Target, the flagellar assembly factor FliW from Actinomycetes: MSHEVSHGDPADFTGSASALTLVEFAEPIAGFPNEQIYTLSTIDDAGAFFSLRAAASPELRFILTPPALFFPQYAPKLDETLLSTIGAPDESDVLLFAILTVQKSISDATANLRAPIALCRSTGRAVQVVLDDESLSFREAIDR

Starting binder, a nanobody: EVQLVESGGGLVQAGGSLRLSCVASGISIDSLFMAWYRQPPGNERDWVATIVVNVTKYADSVKGRFTVSRDNAKNTLYLQMNSLEPEDTATYYCWDFRGDIWGQGTLVTVSS

Predicted complex (target, then binder):
């Protein structure tokens, strides 16, 4: 019989406990060819940050943010091939996330605006898509 | 290895103030994506506040009363809690959510 989350063990709080969602990638994330099933959990109730963790290899984890949090003008066009790949009926069912990468300090933190993760909220299917807009950076600084 | 240690909890009367500290070791506090959570007795945990770079977010129940700040010289994250109410009674945790490191918590009890 499973135990209740114990006091003093924050790892059992799973980002908001109620927000754990299975996500199936149609193609593996670049650089991680052996992982296609992840869990997505919220870090805050304001929807600012998320944790994406590989189900079979829990040490593999990405921190995600909706790109508009740092880049309010970010509104890339998504094509029909992408929508079909994740089973989305239209763009309104697609959530975009930027992977946050941290180097030595917060001043080295960057968001991948060029290759966001697109998640269809109704199907739970996702893919990392490389956008055609060459003005978007793979490593856009978030501390300017 | 990164460790986070909370302190500053205790018993306080309603209307009072406390400042919680979360001291980081093994890494600089300015390289962390940080949050405060609390768990009231017998209840699920609640998000309190988040600070990342220039983004600060607060739960509606604490907005205007609680303030998060960093002191990089002391490698410490603070939660200043003002106008405390009995409903603020909880164990308070700091969380480095990039490294997935939690502190052990500090208990705050607000009496009426």
């Amino acid at each position: 019989m499973s135990h209740e989350v114990s006091h003093g063990d924050p790892a059992d709080f799973t980002g908001s406990a109620s927000a754990l969602t299975l996500v199936e990638f149609a193609e593996p994330i670049a650089g991680f060819p052996n992982e296609q099933i992840y869990t997505l959990s919220t870090i805050d109730d304001a929807g600012a940050f998320f944790s994406l963790r590989a189900a079979a290899s829990p040490e593999l984890r990405f921190i995600l943010t909706p790109p508009a949090l740092f880049f309010p003008q970010y509104a890339p066009k998504l094509d029909e091939t992408l929508l079909s790949t994740i089973g989305a009926p239209d763009e309104s069912d697609v959530l975009l996330f930027a992977i946050l990468t941290v180097q030595k300090s917060i001043s080295d933190a960057t968001a991948n605006l060029r290759a966001p993760i697109a998640l269809c909220r109704s199907t739970g299917r996702a893919v990392q898509v490389v956008l055609d807009d060459e003005s978007l950076s793979f490593r856009e600084a978030i501390d300017r | 290895e990164v460790q986070l240690v909370e302190s500053g909890g205790g018993l306080v009367q309603a209307g009072g103030s406390l400042r919680l500290s979360c001291v980081a070791s093994g890494i600089s506090i300015d390289s962390l994506f940080m949050a405060w959570y609390r768990q009231p007795p017998g209840n699920e945990r609640d998000w309190v506040a988040t600070i990342v770079v220039n983004v600060t977010k607060y739960a509606d129940s604490v907005k205007g009363r609680f303030t998060v700040s960093r002191d990089n010289a002391k490698n410490t994250l603070y939660l200043q809690m003002n106008s405390l109410e009995p409903e603020d009674t909880a164990t308070y945790y700091c969380w480095d959510f990039r490294g997935d490191i939690w502190g052990q918590g500090t208990l705050v009890t607000v009496s009426s």

The site on FliW combined hydrophobic strand residues (Ile63, Leu100, Val102, Ala109) with loop residues (Ile43 to Ala46, Phe49, Asp143) and two strand arginines, Arg53 and Arg61. Numbering is sequential along each chain and follows no antibody scheme.

In the starting nanobody, Phe33 of CDR1 covered the hydrophobic strand residues, and CDR2 met the target's Phe49, Phe70 and Asp143. Framework residues Tyr37 and Trp47 lay along the Ile43 loop. In CDR3, Trp95 and Phe97 rested on the target's Ile43, while Asp100 paired with both arginines.

Each candidate was made from the best design so far, called the parent. All structures, and all gains, losses and ties, were computational estimates rather than measurements.

Predicted binding of FliW after S31Q remained comparable. Ser31 in CDR1 had only grazed the target's Val102, whereas the longer glutamine formed a hydrogen bond to the backbone of the target's Lys104. That bond may have done little more than replace one to water. The parent was kept.

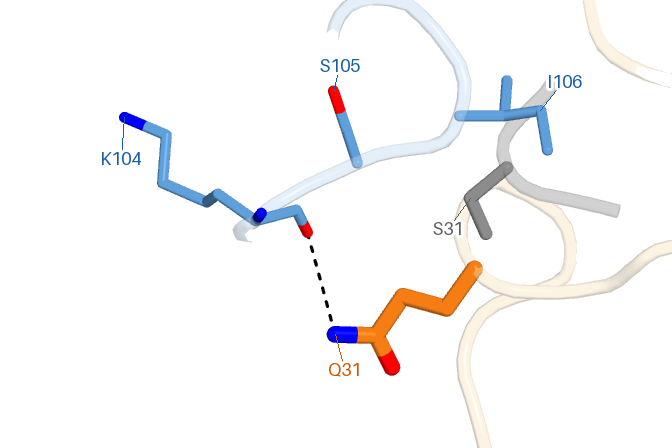
S31Q beside the target's Lys104, Ser105 and Ile106, with the old side chain in gray, the new one in orange and target residues in blue. In every panel, a dashed line is a polar contact in that particular model; the text counts only contacts that most of the models share.

Swapping in G99N left the nanobody a far stronger predicted binder. Glycine and asparagine at this CDR3 position both made only marginal contact with the target's Arg61, so the contacts did not explain the gain. Replacing a flexible glycine may have steadied the loop. This candidate became the parent.

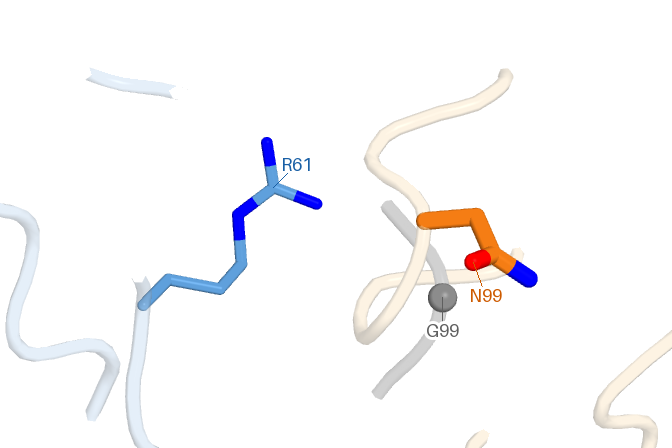
G99N with the target's Arg61.

Introducing K57I brought a decline in modelled binding. Lys57 in CDR2 had leaned on the target's Ala48, while isoleucine met the target's Asp44 and Phe49 instead. The binder shifted, and its Asn54 lost a hydrogen bond to the target's Asp143. Accommodating the branched side chain apparently cost more than its new packing returned, and the edit was dropped.

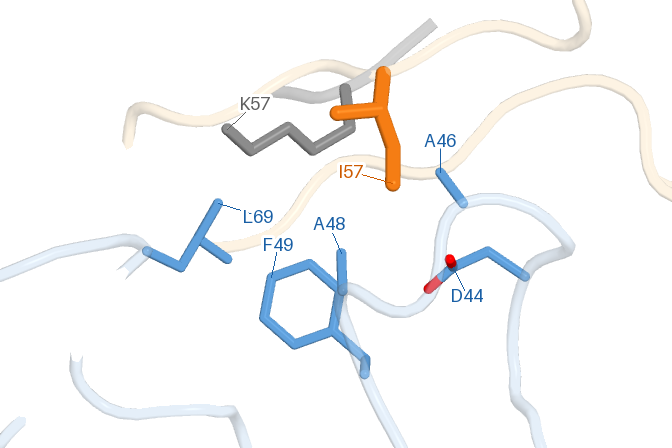
K57I among the target's Asp44, Ala48 and Phe49.

The candidate bearing I29Q and R98L outperformed the parent in the predictions. Position 29 in CDR1 had no stable target contact before or after. In CDR3, Leu98 kept the backbone hydrogen bond to the target's Arg61 but lacked Arg98's contact with the target's Val102. Elsewhere, the binder's Asp30 settled against the target's Lys104. Removing a positive charge near Arg61 may have helped, but neither edit was tested alone. Both were carried forward.

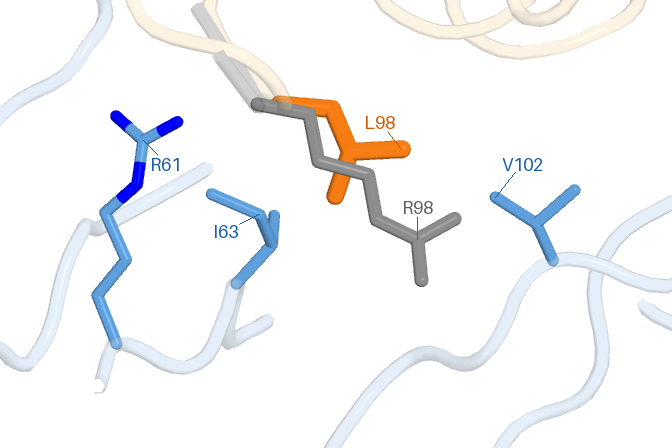
R98L with the target's Arg61, Ile63 and Val102.

Computed binding after F33L deteriorated sharply. The binder's Phe33 had spanned the target's Ile63, Leu100, Val102 and Ala109, and with leucine the nanobody could not be placed reliably. Leucine is also hydrophobic, so the patch probably needed the breadth or flat shape of the ring. Phe33 stayed.

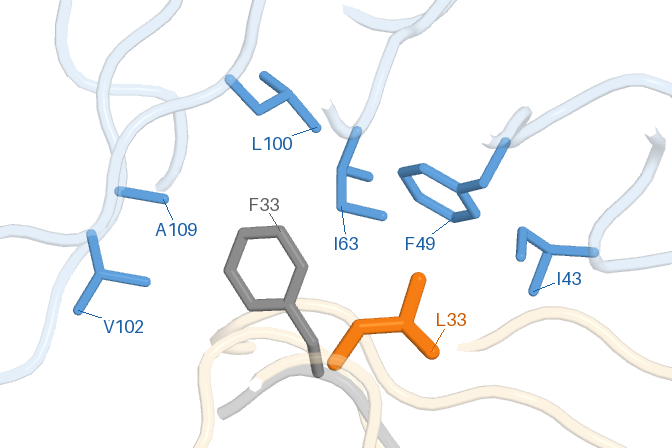
F33L laid onto the parent's pose, with the target's Ile63, Leu100, Val102 and Ala109.

Swapping in F97I left a much weaker binder, as modelled. Phe97 in CDR3 had lain against the target's Ile43 and Ile63 and made a backbone hydrogen bond to its Arg61. No dependable complex emerged for the variant. The smaller, β-branched isoleucine may have failed to bridge the two target isoleucines, and it was discarded.

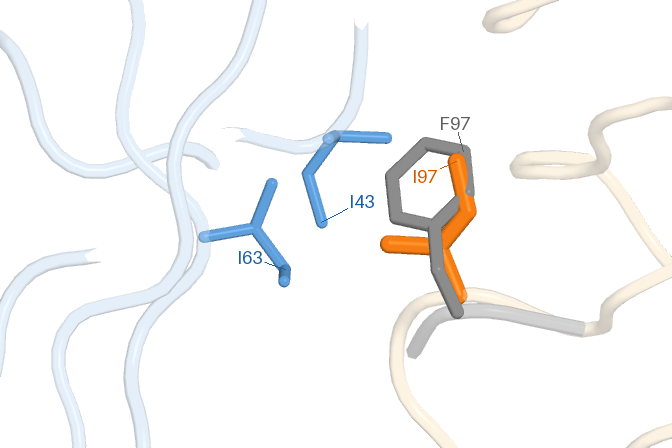
F97I laid onto the parent's pose, with the target's Ile43 and Ile63.

Introducing F97L gave a steep decline in predicted binding, and the binder's placement was again uncertain. Leucine branches farther from the backbone than isoleucine, so β-branching alone could not account for both losses. The likelier cause was removal of the aromatic ring from the target's Ile43 and Ile63. The parent was unchanged.

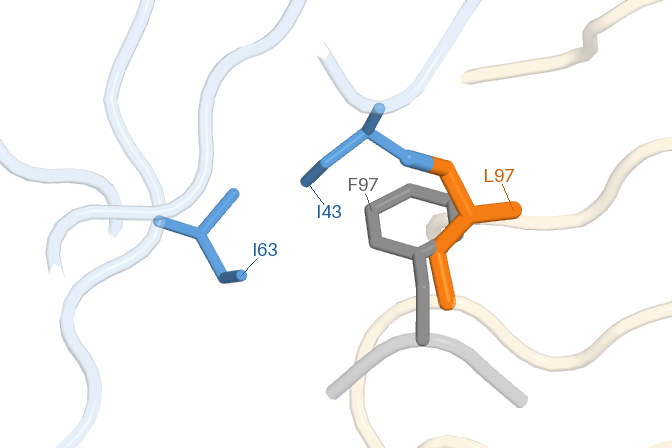
F97L with the target's Ile43 and Ile63.

The candidate bearing D30W and F33M, both in CDR1, was predicted to underperform the parent by a wide margin. Tryptophan removed the charge behind Asp30's salt bridge to the target's Lys104, and methionine replaced the ring over the hydrophobic strands with a flexible chain. The resulting geometry was too uncertain to read. The loss was consistent with F33L, but either edit could have contributed, and neither was kept.

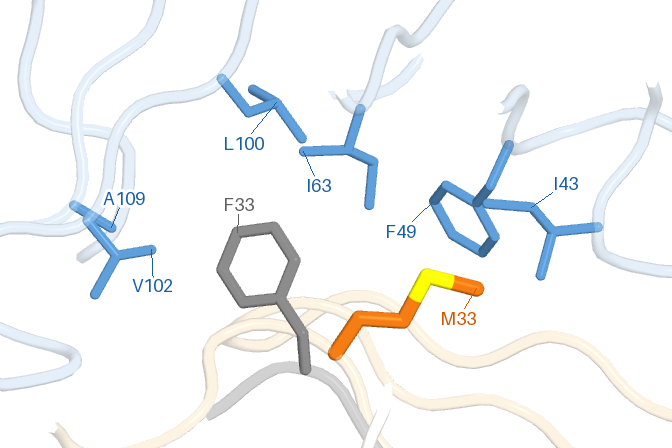
F33M with the target's Ile63, Leu100, Val102 and Ala109.

Modelled binding after N54E stayed about level. Asn54 in CDR2 had formed a hydrogen bond with the target's Asp143, and glutamate instead put a negative charge beside that carboxylate. The binder's Asp30 also lost its packing against the target's Lys104. Both changes looked unfavorable, leaving the tie unexplained by the contacts. The parent retained Asn54.

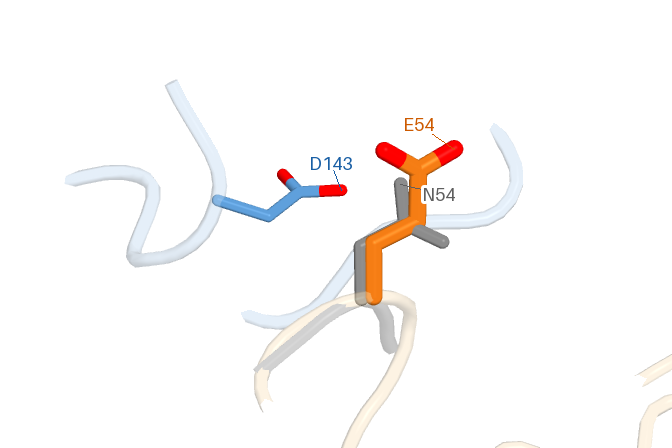
N54E with the target's Asp143.

Swapping in L98V and D100Q left the nanobody a far weaker predicted binder, with no trustworthy position on FliW. In the parent's CDR3, Leu98 had made a backbone hydrogen bond to the target's Arg61, and Asp100 a salt bridge to its Arg53. Neutral glutamine could not preserve the charge pair, and valine may have altered the loop's shape. The effects could not be separated, and both edits were dropped.

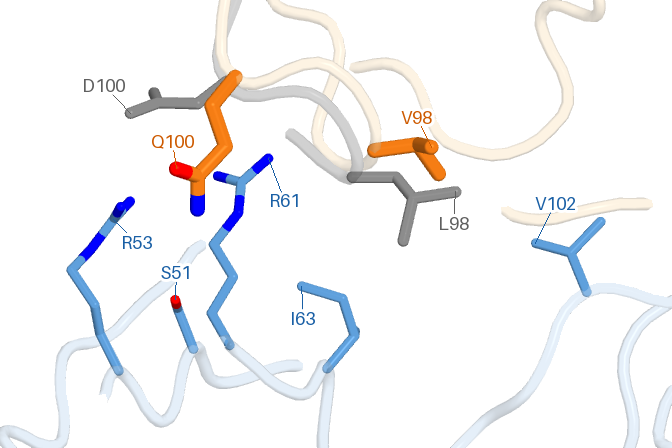
L98V and D100Q laid onto the parent's pose, with the target's Arg53, Arg61 and Val102.

Introducing M34F produced an improvement in computed binding. Neither residue at this CDR1 position made lasting contact with FliW, so the effect was presumably indirect. This position usually points into a nanobody's core, where a larger, stiffer side chain might have supported neighboring Phe33. The candidate became the parent.

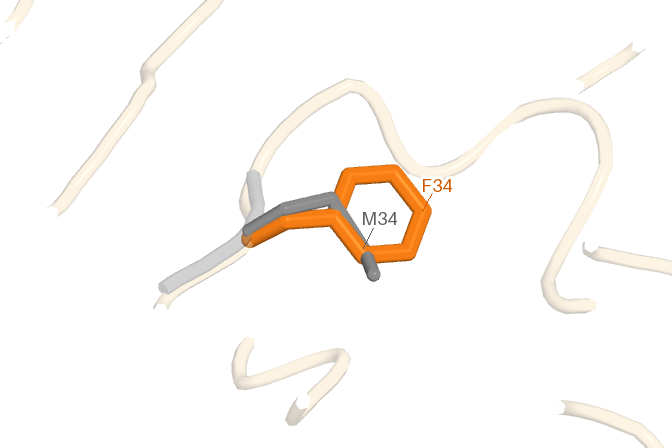
M34F, with no target residue close enough to be drawn.

The candidate bearing S31P and D100F fell far short of the parent in the predictions and yielded no reliable complex. The binder's Ser31 had only brushed the target's Val102, but proline could have distorted CDR1. Phenylalanine removed the carboxylate that paired with the target's Arg53. Both candidates lacking Asp100 had now fared poorly, which implicated the salt bridge without isolating it. The parent stood.

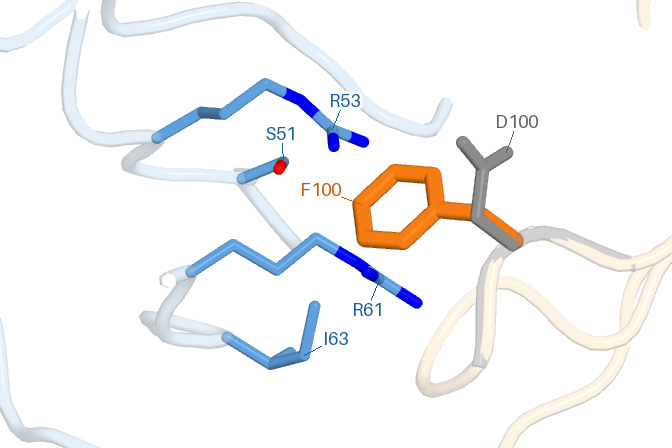
D100F laid onto the parent's pose, with the target's Arg53, Arg61 and Ile63.

Predicted binding after K57I and N99G deteriorated. Binder position 57 again traded the target's Ala48 for Asp44 and Phe49, while Gly99, like Asn99, scarcely reached the target's Arg61. The direction agreed with the earlier single edits, although the loss was milder than the large G99N gain would have suggested. Neither edit was retained.

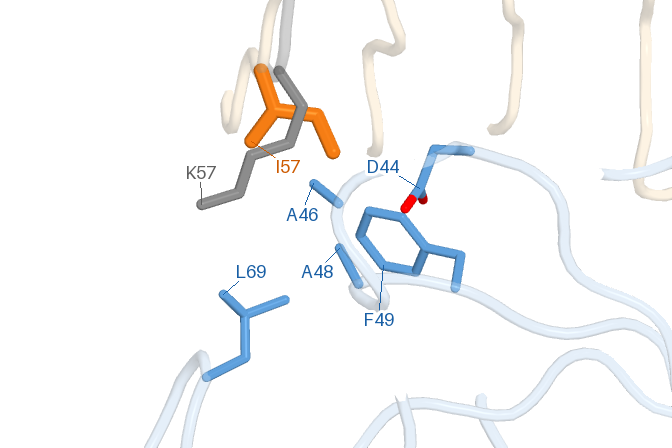
K57I with the target's Asp44, Ala48 and Phe49.

Swapping in F97L, now on the parent carrying Phe34, left a much weaker modelled binder. The parent's Phe97 still rested on the target's Ile43 and Ile63, and the leucine variant again could not be positioned with confidence. The gain in CDR1 evidently had not made this ring dispensable, so it stayed.

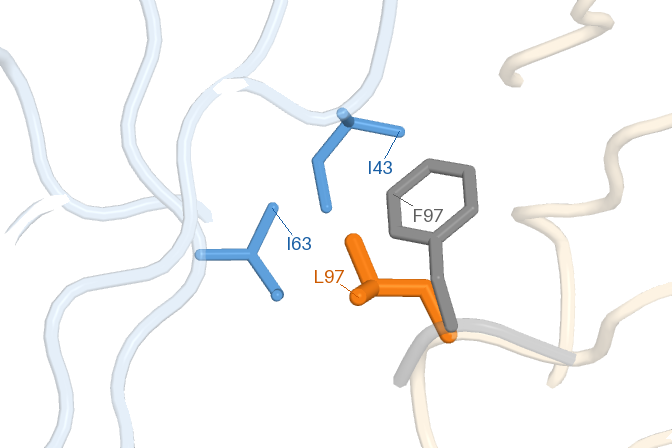
F97L laid onto the parent's pose, beside the target's Ile43 and Ile63.

The candidate bearing L32I underperformed the parent in computed binding. Leu32 in CDR1 had touched the target's Val102, Ser107 and Asp108, and isoleucine kept all but Ser107. Because the two side chains are isomers, the loss pointed to shape rather than size. The edit was set aside.

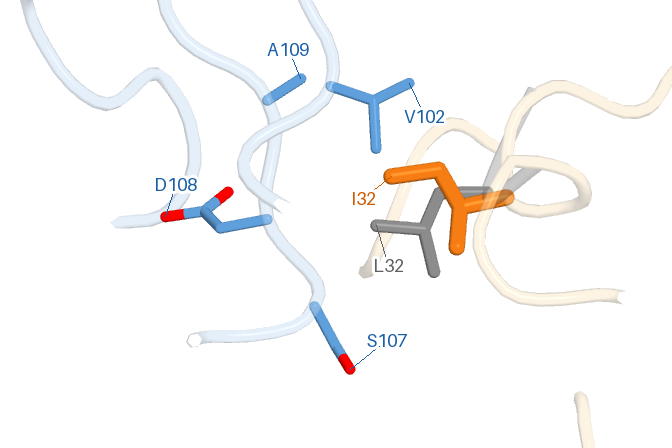
L32I with the target's Val102, Ser107 and Asp108.

The best design overall carried I29Q, M34F, R98L and G99N. It was predicted to bind far better than the starting nanobody, and its interface was modelled with confidence.

Final sequence: EVQLVESGGGLVQAGGSLRLSCVASGISQDSLFFAWYRQPPGNERDWVATIVVNVTKYADSVKGRFTVSRDNAKNTLYLQMNSLEPEDTATYYCWDFLNDIWGQGTLVTVSS

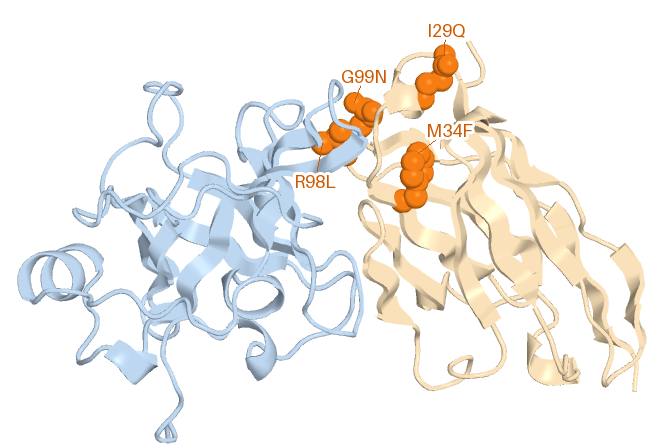
The final complex, with FliW in pale blue, the nanobody in pale orange and side chains that differ from the start as orange spheres.

The predictions favored aromatic rings on FliW's hydrophobic surface, with the binder's Phe33 over Ile63, Leu100, Val102 and Ala109, and its Phe97 over Ile43 and Ile63. Around these, they preferred leucine at binder position 32, lysine at 57 and probably an acid at 100 facing the target's Arg53. The binder's Tyr37, Trp47, Thr50, Val52, Val53, Val55 and Trp95 also lined the interface but were never varied.

The predicted gains came from side chains with little direct contact: Asn99, Phe34, and Gln29 together with Leu98, which did reach the target's Val102 in the final model. Gln31 and Glu54 were tolerated without benefit. The changes to avoid were aliphatic replacements for the rings at 33 and 97, isoleucine at 32 or 57, glycine at 99 and, on the evidence of paired edits only, loss of the charge at 100.